A tyrosine flanked by two acidic residues, on a loop near the N terminus, marks the site considered here on a sulfurtransferase TusA family protein from Maribrevibacterium harenarium. The binder is an antibody Fv. All structures and outcomes are computed predictions, and real binding may differ.

Target sequence: MVMLQTELEYDLLVDAREDRCPMPLLKAKLALAKCQPGQIICLMATDEGSLQDVPRYLDMVSHRLLEQAMVEDCCYFLIEKGVA

Starting Fv: VH: DVQLQESGPSLVKPSQTLSLTCSVTGDSVSSKGRSWIRKFPGNRLEYMGYVFKSGRTKYNPSLKSRISITRDTSKNQYYLDLNSVTTEDTATYYCANRRPQYWGQGTLVTVSA VL: DIVLTQSPATLSVTPGNSVSLSCRASQSVSDAVHWYQQKSHESPRLLIKAASTRDSGIPSRFSGSGSGTDFTLSINSVETEDFGMYFCQQYYMVPLTFGGGTKLEIK

This is the structural model for those sequences.
């Protein structure tokens, strides 16, 4: 469980564990806007609404969800910046 | 038990390439991110770079294009190459896991004419 | 790059007393800070993960606290085997960086 978090491949951690919808997704969007293509963020979120919203948003944009994992009550999303 | 062990020369001349090997036992070299870290005289630690499980690498910008980290899964080893060394590269070099720390014993490399 | 500033550089303490070591980040790093101990002629040893979680086998006299930019390692009732260097490290963003260290020495 703790090993999964520490072994995830990312360039930047985005901590939204204490946020409610829509803030986790907004934080992810802001972080991705600052990334270069190919960079990876790791979004940490606990809000149940966000667990649905993040994958749904990524289906509509050029960014890629590389991995999603649940550790305890925290979901980790590895998101690769796609659009230059 | 997981063990990391550094090996390589203890003395390298300026302008040469410093090449070190980390041998991994008790775990697959590709099962985790792997890093190189060095400690300068005066106790300053510098994270040199790492190779992700996927094989993708990230290097400290301070080392620019001088550094290369590679791995060989068949030998269960990973490697550090640092080009064009100067006396300022004198340090104790450690191999380590990327985020939870299992550190090798460390090897002192002196760069001297 | 995220700079971690540790203070004091050297801390002299009599065994049995308690101490606190400070680590300050140049920007928020959430709780993504590890603490390490390095004794003479040894490899660094992980003490505290994620700002506050002791690694397996670490004595309960070690504790960590903090989030954001200010982090503290506390050692309650320092023992003679505790003397050495202490480093914080952030893993919030690449490149990963270490603090400059605090040397804990006998008074």
């Amino acid at each position: 469980m703790v090993m999964l978090q520490t072994e995830l491949e990312y360039d930047l951690l985005v901590d939204a564990r204490e946020d409610r919808c829509p803030m986790p997704l907004l934080k992810a969007k802001l972080a991705l806007a600052k990334c270069q293509p190919g960079q990876i963020i790791c979004l940490m979120a606990t809000d149940e609404g966000s667990l649905q919203d993040v994958p749904r948003y990524l289906d509509m944009v050029s960014h890629r969800l590389l991995e999603q994992a649940m550790v305890e009550d925290c979901c980790y999303f590895l998101i690769e910046k796609g659009v230059a | 038990d997981v063990q990391l062990q550094e090996s390589g020369p203890s003395l390298v001349k300026p302008s040469q390439t410093l090449s070190l090997t980390c041998s991994v036992t008790g775990d697959s070299v590709s099962s985790k991110g792997r890093s190189w870290i060095r400690k300068f005289p005066g106790n300053r630690l510098e994270y040199m770079g790492y190779v992700f499980k996927s094989g993708r690498t990230k290097y400290n910008p301070s080392l620019k294009s001088r550094i290369s980290i590679t791995r060989d899964t068949s030998k269960n080893q990973y490697y550090l190459d640092l080009n064009s060394v100067t006396t300022e590269d004198t340090a104790t070099y450690y191999c380590a896991n990327r985020r939870p720390q299992y550190w090798g014993q460390g090897t002192l490399v002196t760069v001297s004419a | 790059d995220i700079v971690l500033t540790q203070s004091p550089a050297t801390l002299s303490v009599t065994p049995g007393n308690s101490v606190s070591l400070s680590c300050r980040a140049s920007q928020s790093v959430s709780d993504a800070v590890h603490w390490y101990q390095q004794k003479s002629h040894e490899s660094p040893r992980l003490l505290i993960k994620a700002a506050s979680t002791r690694d397996s086998g670490i004595p309960s006299r070690f504790s960590g606290s903090g989030s954001g930019t200010d982090f503290t390692l506390s050692i309650n009732s320092v023992e003679t085997e505790d003397f050495g260097m202490y480093f914080c490290q952030q893993y919030y963003m690449v490149p990963l960086t270490f603090g400059g260290g605090t040397k804990l020495e006998i008074k």

Antibody residues carry the prefix HC (heavy chain) or LC (light chain) and are numbered sequentially along each chain; unprefixed residues belong to the target. Initially, CDR-H2 meets Glu9, Tyr10 and Asp11, CDR-H3 reaches Thr6, Leu8 and Tyr10, CDR-L3 runs from Tyr10 to Leu13, and CDR-L1 faces Asp15 and Arg17. Each mutant is built on, and compared with, the best design so far.

HC P100K, in CDR-H3, is predicted to be harmless but brings no gain. Neither proline nor lysine holds a lasting contact with the target, although neighbouring HC Arg99 gains a hydrogen bond to the Thr6 backbone. The starting design stays.

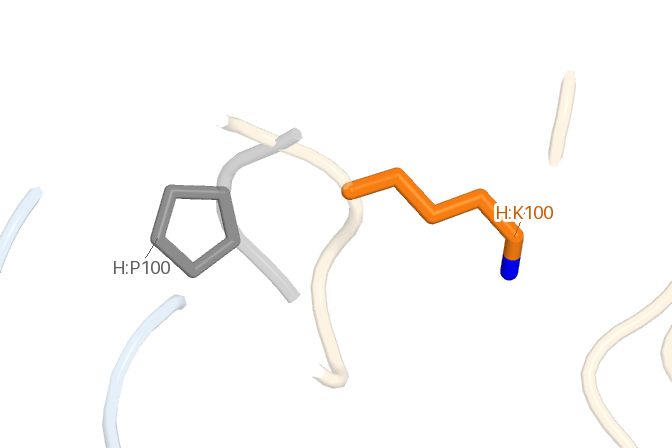
HC P100K, with the old side chain gray and the new one orange; target residues, blue in close-ups, are too distant to appear here. In every panel, a dashed line is a polar contact in that particular model; a bond that most other predictions lack is treated as absent in the text.

With LC S30K + V94K, the modelled interface deteriorates sharply. LC Ser30 had hydrogen-bonded to Asp15 and Arg17, while LC Val94 lay against Asp11 and paired with its backbone. Lysines might seem suited to these aspartates, but the mutant cannot be placed reliably, leaving the cause unresolved.

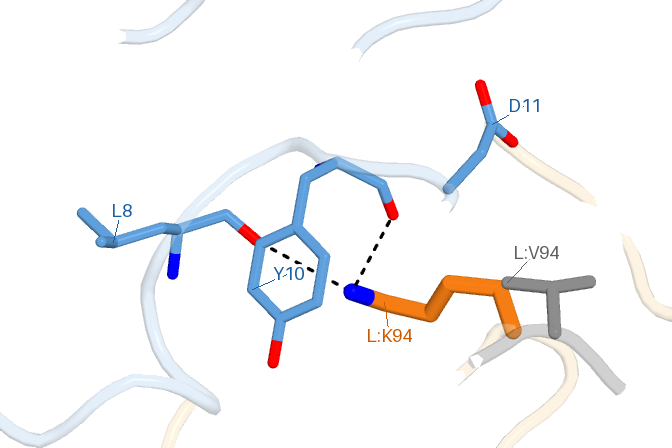
LC V94K with target Leu8, Tyr10 and Asp11.

HC F52E + LC S30N underperforms in silico. The HC Phe52 ring, which rested on Glu9 and Tyr10, becomes a carboxylate beside Glu9, where repulsion is likely. LC Asn30 still touches Asp15 but lacks the serine's hydrogen bonds, so either substitution could be responsible.

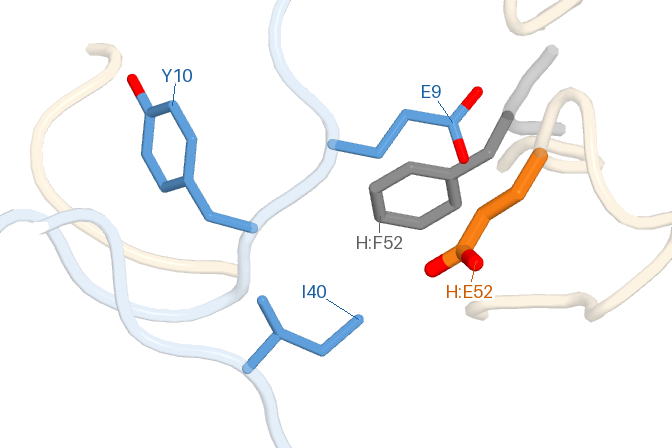
HC F52E with target Glu9, Tyr10 and Ile40.

HC Y50N + R99K leaves the prediction essentially unchanged and is not kept. HC Tyr50 only grazed Tyr10, and asparagine makes no stable contact. HC Lys99 gives up the arginine's contacts with Thr6 and Tyr10 and bonds to Glu7 through its backbone. CDR-H2 loses backbone hydrogen bonds to Glu9, perhaps offset by a new salt bridge from HC Arg56 to that residue.

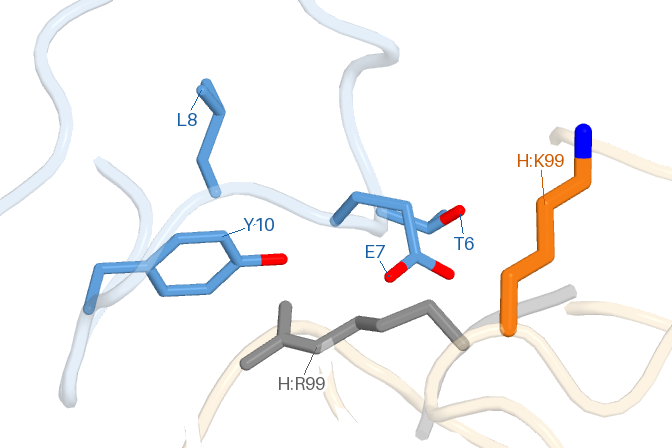
HC R99K with target Thr6, Glu7, Leu8 and Tyr10.

LC D31Y is predicted to be very harmful. It replaces the CDR-L1 aspartate that formed a salt bridge with Arg17 by a bulky, neutral ring. No dependable pose emerges, so lost charge and added bulk both remain possible causes.

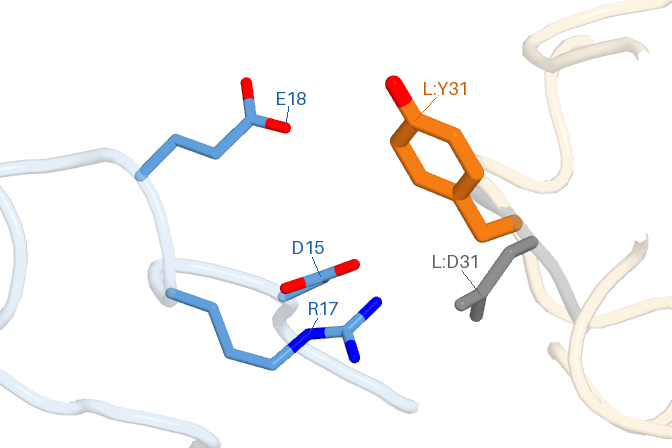
LC D31Y with target Asp15, Arg17 and Glu18.

LC S30G + D31N performs about as well in silico as the starting design, which is retained. Glycine drops the serine's hydrogen bonds, and asparagine only brushes Asp15 and Arg17, while HC Arg56 again pairs with Glu9. The Arg17 salt bridge thus appears dispensable, suggesting that the tyrosine's bulk was the greater problem.

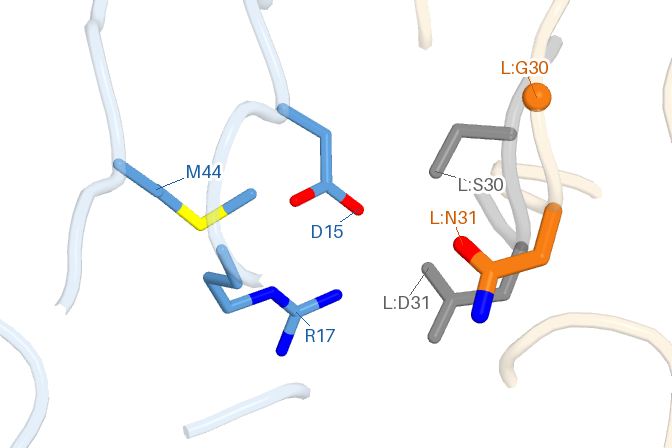
LC S30G + D31N with target Asp15, Arg17 and Met44.

The modelled interface deteriorates with HC Y50W + LC S30E. Tryptophan enlarges a side chain at the edge of Tyr10, and glutamate puts a negative charge where serine bonded to Asp15. Crowding or repulsion is plausible, but the pose is too uncertain to show either.

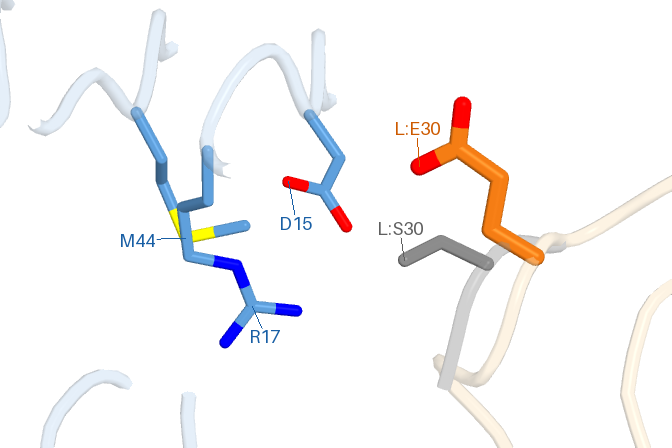
LC S30E with target Asp15, Arg17 and Met44.

HC K53R + LC L96F outperforms the starting design in silico and becomes the best design so far. In CDR-L3, LC Leu96 had no persistent contact, whereas phenylalanine reaches Tyr10. HC Arg53 loses the lysine's backbone hydrogen bond to Glu9 and only skims Glu7 and Glu67. Elsewhere, HC Phe52 leaves Tyr10, HC Arg56 pairs with Glu9 and LC Tyr91 meets Leu13. The new aromatic packing is an attractive explanation, although neither substitution is tested alone.

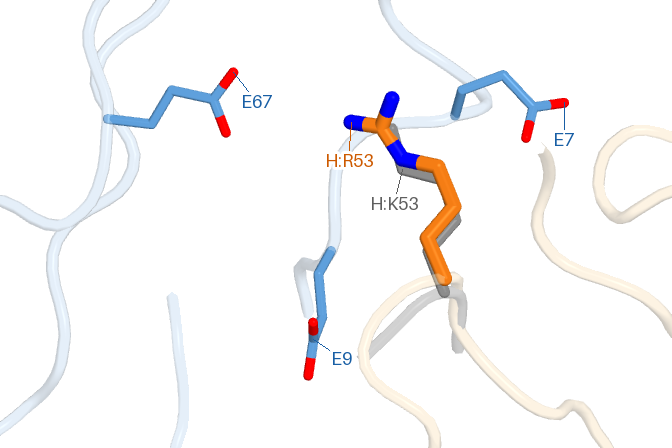
HC K53R with target Glu7, Glu9 and Glu67.

HC S54R + LC Y91R is predicted to be neutral and is set aside. HC Ser54 had hydrogen-bonded to Glu9; the arginine instead approaches the like charge of Arg64. LC Arg91 exchanges packing against Thr6 and Leu13 for hydrogen bonds to the Gln5 and Leu8 backbones. The pose shifts and salt bridges to Glu9 and Asp11 disappear, with gains and losses apparently cancelling.

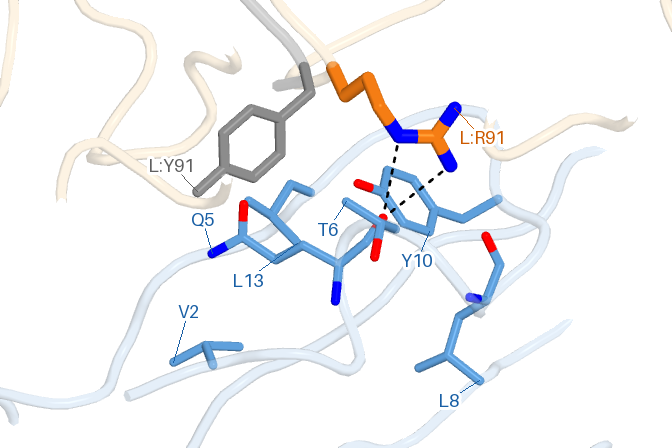
LC Y91R with target Gln5, Thr6, Leu8, Tyr10 and Leu13.

HC F52H + LC M93F underperforms by a wide margin in silico. Histidine preserves the packing against Glu9, and LC Phe93 touches Asp11 as well as the methionine's partner, Leu12. HC Ser54 loses its hydrogen bond to Glu9, but such modest changes do not explain so large a decline.

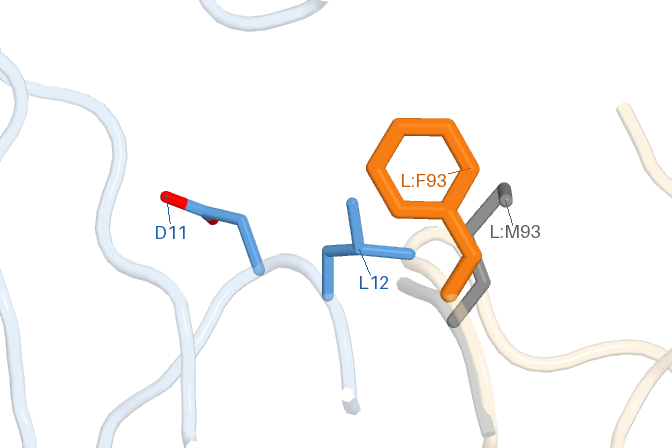
LC M93F with target Asp11 and Leu12.

For LC D31N + Y91R, the modelled interface neither improves nor deteriorates, and the pair is not adopted. Asparagine replaces the Arg17 salt bridge with hydrogen bonds to Gln5 and Arg17. LC Arg91 loses the tyrosine's packing but keeps its backbone bond to Tyr10. The pose shifts again, bringing HC Gly33 and HC Tyr50 to Glu9 while salt bridges to Glu9 and Asp11 break.

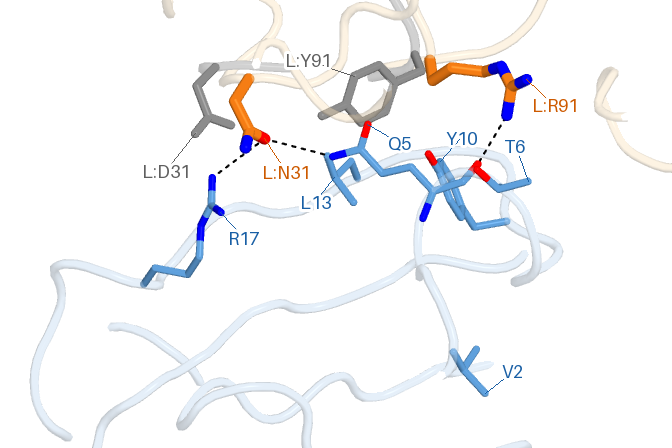
LC D31N + Y91R with target Gln5, Thr6, Tyr10, Leu13 and Arg17.

LC D31N + M93R is predicted to be strongly harmful, and no trustworthy pose results. Because LC Asn31 is tolerated in other pairings, suspicion falls on LC Arg93, whose charge may be a poor replacement for methionine against hydrophobic Leu12.

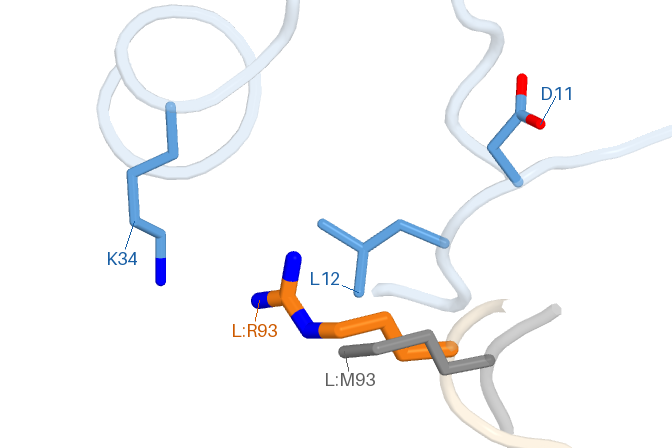
LC M93R with target Asp11, Leu12 and Lys34.

With HC R98F, the modelled interface improves, and the substitution is carried forward. This CDR-H3 arginine had hydrogen-bonded to the backbones of Thr6, Leu8 and Tyr10; phenylalanine instead lies against Leu8, Glu9 and Tyr10. Glu9 also changes partners, losing bonds to HC Ser54 and HC Arg56 and gaining them from the backbones of HC Gly33 and HC Arg53. The benefit belongs to this substitution alone, perhaps because a ring is less costly to bury than a charge and lets the target loop settle against the heavy chain.

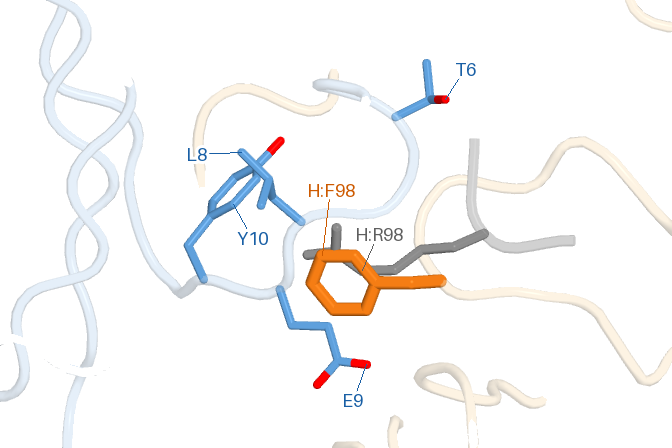
HC R98F with target Thr6, Leu8, Glu9 and Tyr10.

HC K58R + R99Q is predicted to be helpful, and both substitutions join the best design so far. In CDR-H2, HC Arg58 keeps the lysine's salt bridge to Asp11, adds packing there and hydrogen-bonds to the Gly38 backbone, as its broader guanidinium group allows. HC Gln99 retains a hydrogen bond to Tyr10 but sheds the arginine's other contacts with Gln5, Thr6 and Tyr10. HC Arg56 meanwhile moves from Asp11 to Glu80, near Arg64. The richer contacts of HC Arg58 may drive the gain, though its effect is not isolated.

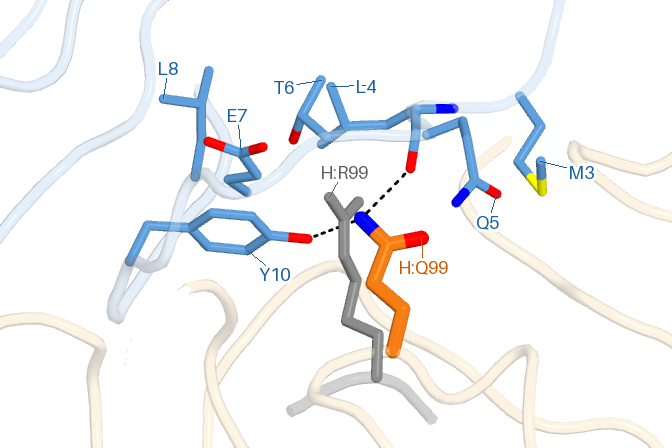
HC R99Q with target Gln5, Thr6, Tyr10 and nearby residues.

HC F52Y + R58Y underperforms the best design so far in silico. HC Tyr52 stays on Glu9 and gains a hydrogen bond to Asp11, but loses the phenylalanine's contact with Ile40. HC Tyr58 keeps none of the arginine's interactions with Asp11 and Gly38, a loss the new hydrogen bond probably cannot repay.

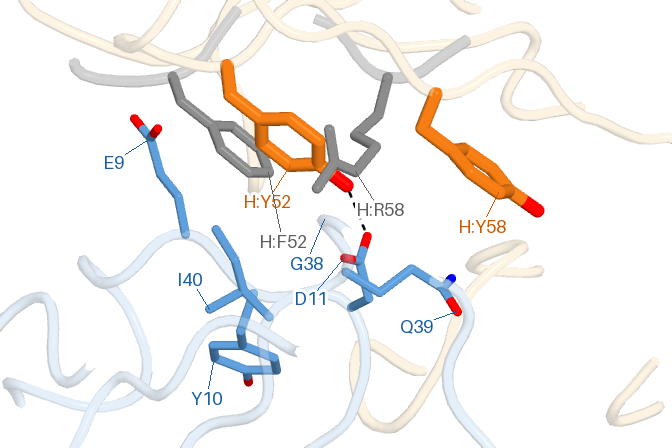
HC F52Y + R58Y with target Glu9, Asp11, Gly38 and Ile40.

HC G33I + LC K49R is predicted to be harmful. In CDR-H1, isoleucine touches Glu9 but forfeits the glycine's backbone hydrogen bond to it. HC Phe98 also loses contact with Glu9, and HC Arg53 loses a salt bridge to Glu67. Framework position LC 49 has no steady contact in either form, so crowding by the isoleucine is the likelier cause.

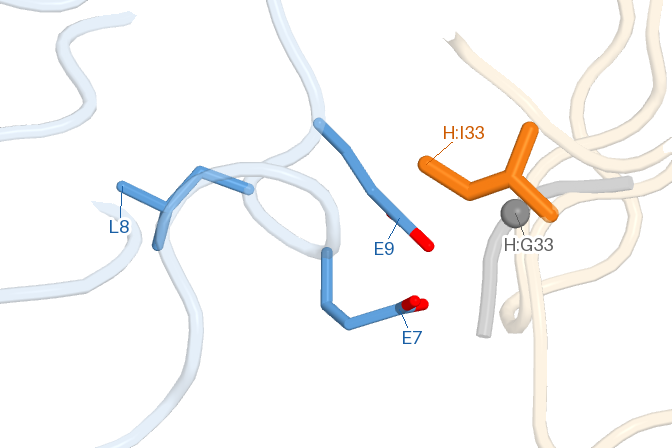
HC G33I with target Glu7, Leu8 and Glu9.

The best design overall therefore combines HC K53R + K58R + R98F + R99Q with LC L96F. It far outperforms the starting Fv in silico, and its interface is predicted with confidence.

Final Fv: VH: DVQLQESGPSLVKPSQTLSLTCSVTGDSVSSKGRSWIRKFPGNRLEYMGYVFRSGRTRYNPSLKSRISITRDTSKNQYYLDLNSVTTEDTATYYCANFQPQYWGQGTLVTVSA VL: DIVLTQSPATLSVTPGNSVSLSCRASQSVSDAVHWYQQKSHESPRLLIKAASTRDSGIPSRFSGSGSGTDFTLSINSVETEDFGMYFCQQYYMVPFTFGGGTKLEIK

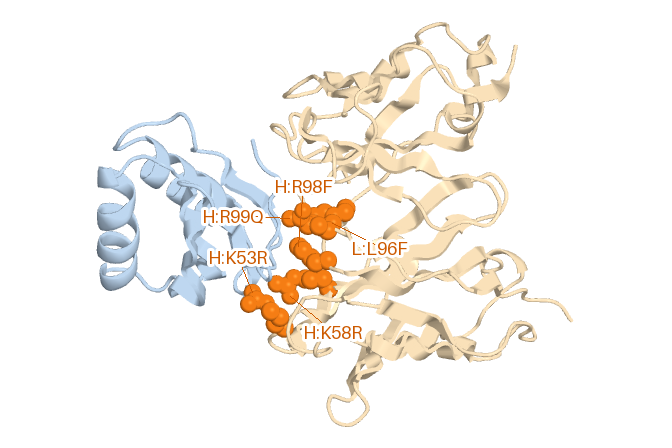
The final complex, with the target pale blue, the binder pale orange and side chains that differ from the start as orange spheres.

The predictions favor a binder that surrounds Tyr10 with aromatic rings and meets its acidic neighbours with arginines. HC Phe98 and LC Phe96 pack against the tyrosine, while neutral HC Gln99 suffices for a hydrogen bond. HC Arg53 pairs with Glu9 and Glu67, HC Arg58 with Asp11 and HC Arg56 with Glu80, and glycine at HC 33 leaves its backbone accessible to Glu9. In CDR-L3, LC Tyr92 and LC Val94 pair with the target backbone, while LC Tyr91, Tyr92 and Met93 cover the target's Leu12 and Leu13.

The predictions disfavor tyrosine at LC 31, although the charge there appears optional. On the weaker evidence of paired substitutions, they also argue against enlarging LC Ser30 or HC Gly33, replacing HC Phe52 or LC Met93, putting lysine at LC 94, or removing the positive charge that HC 58 presents to Asp11.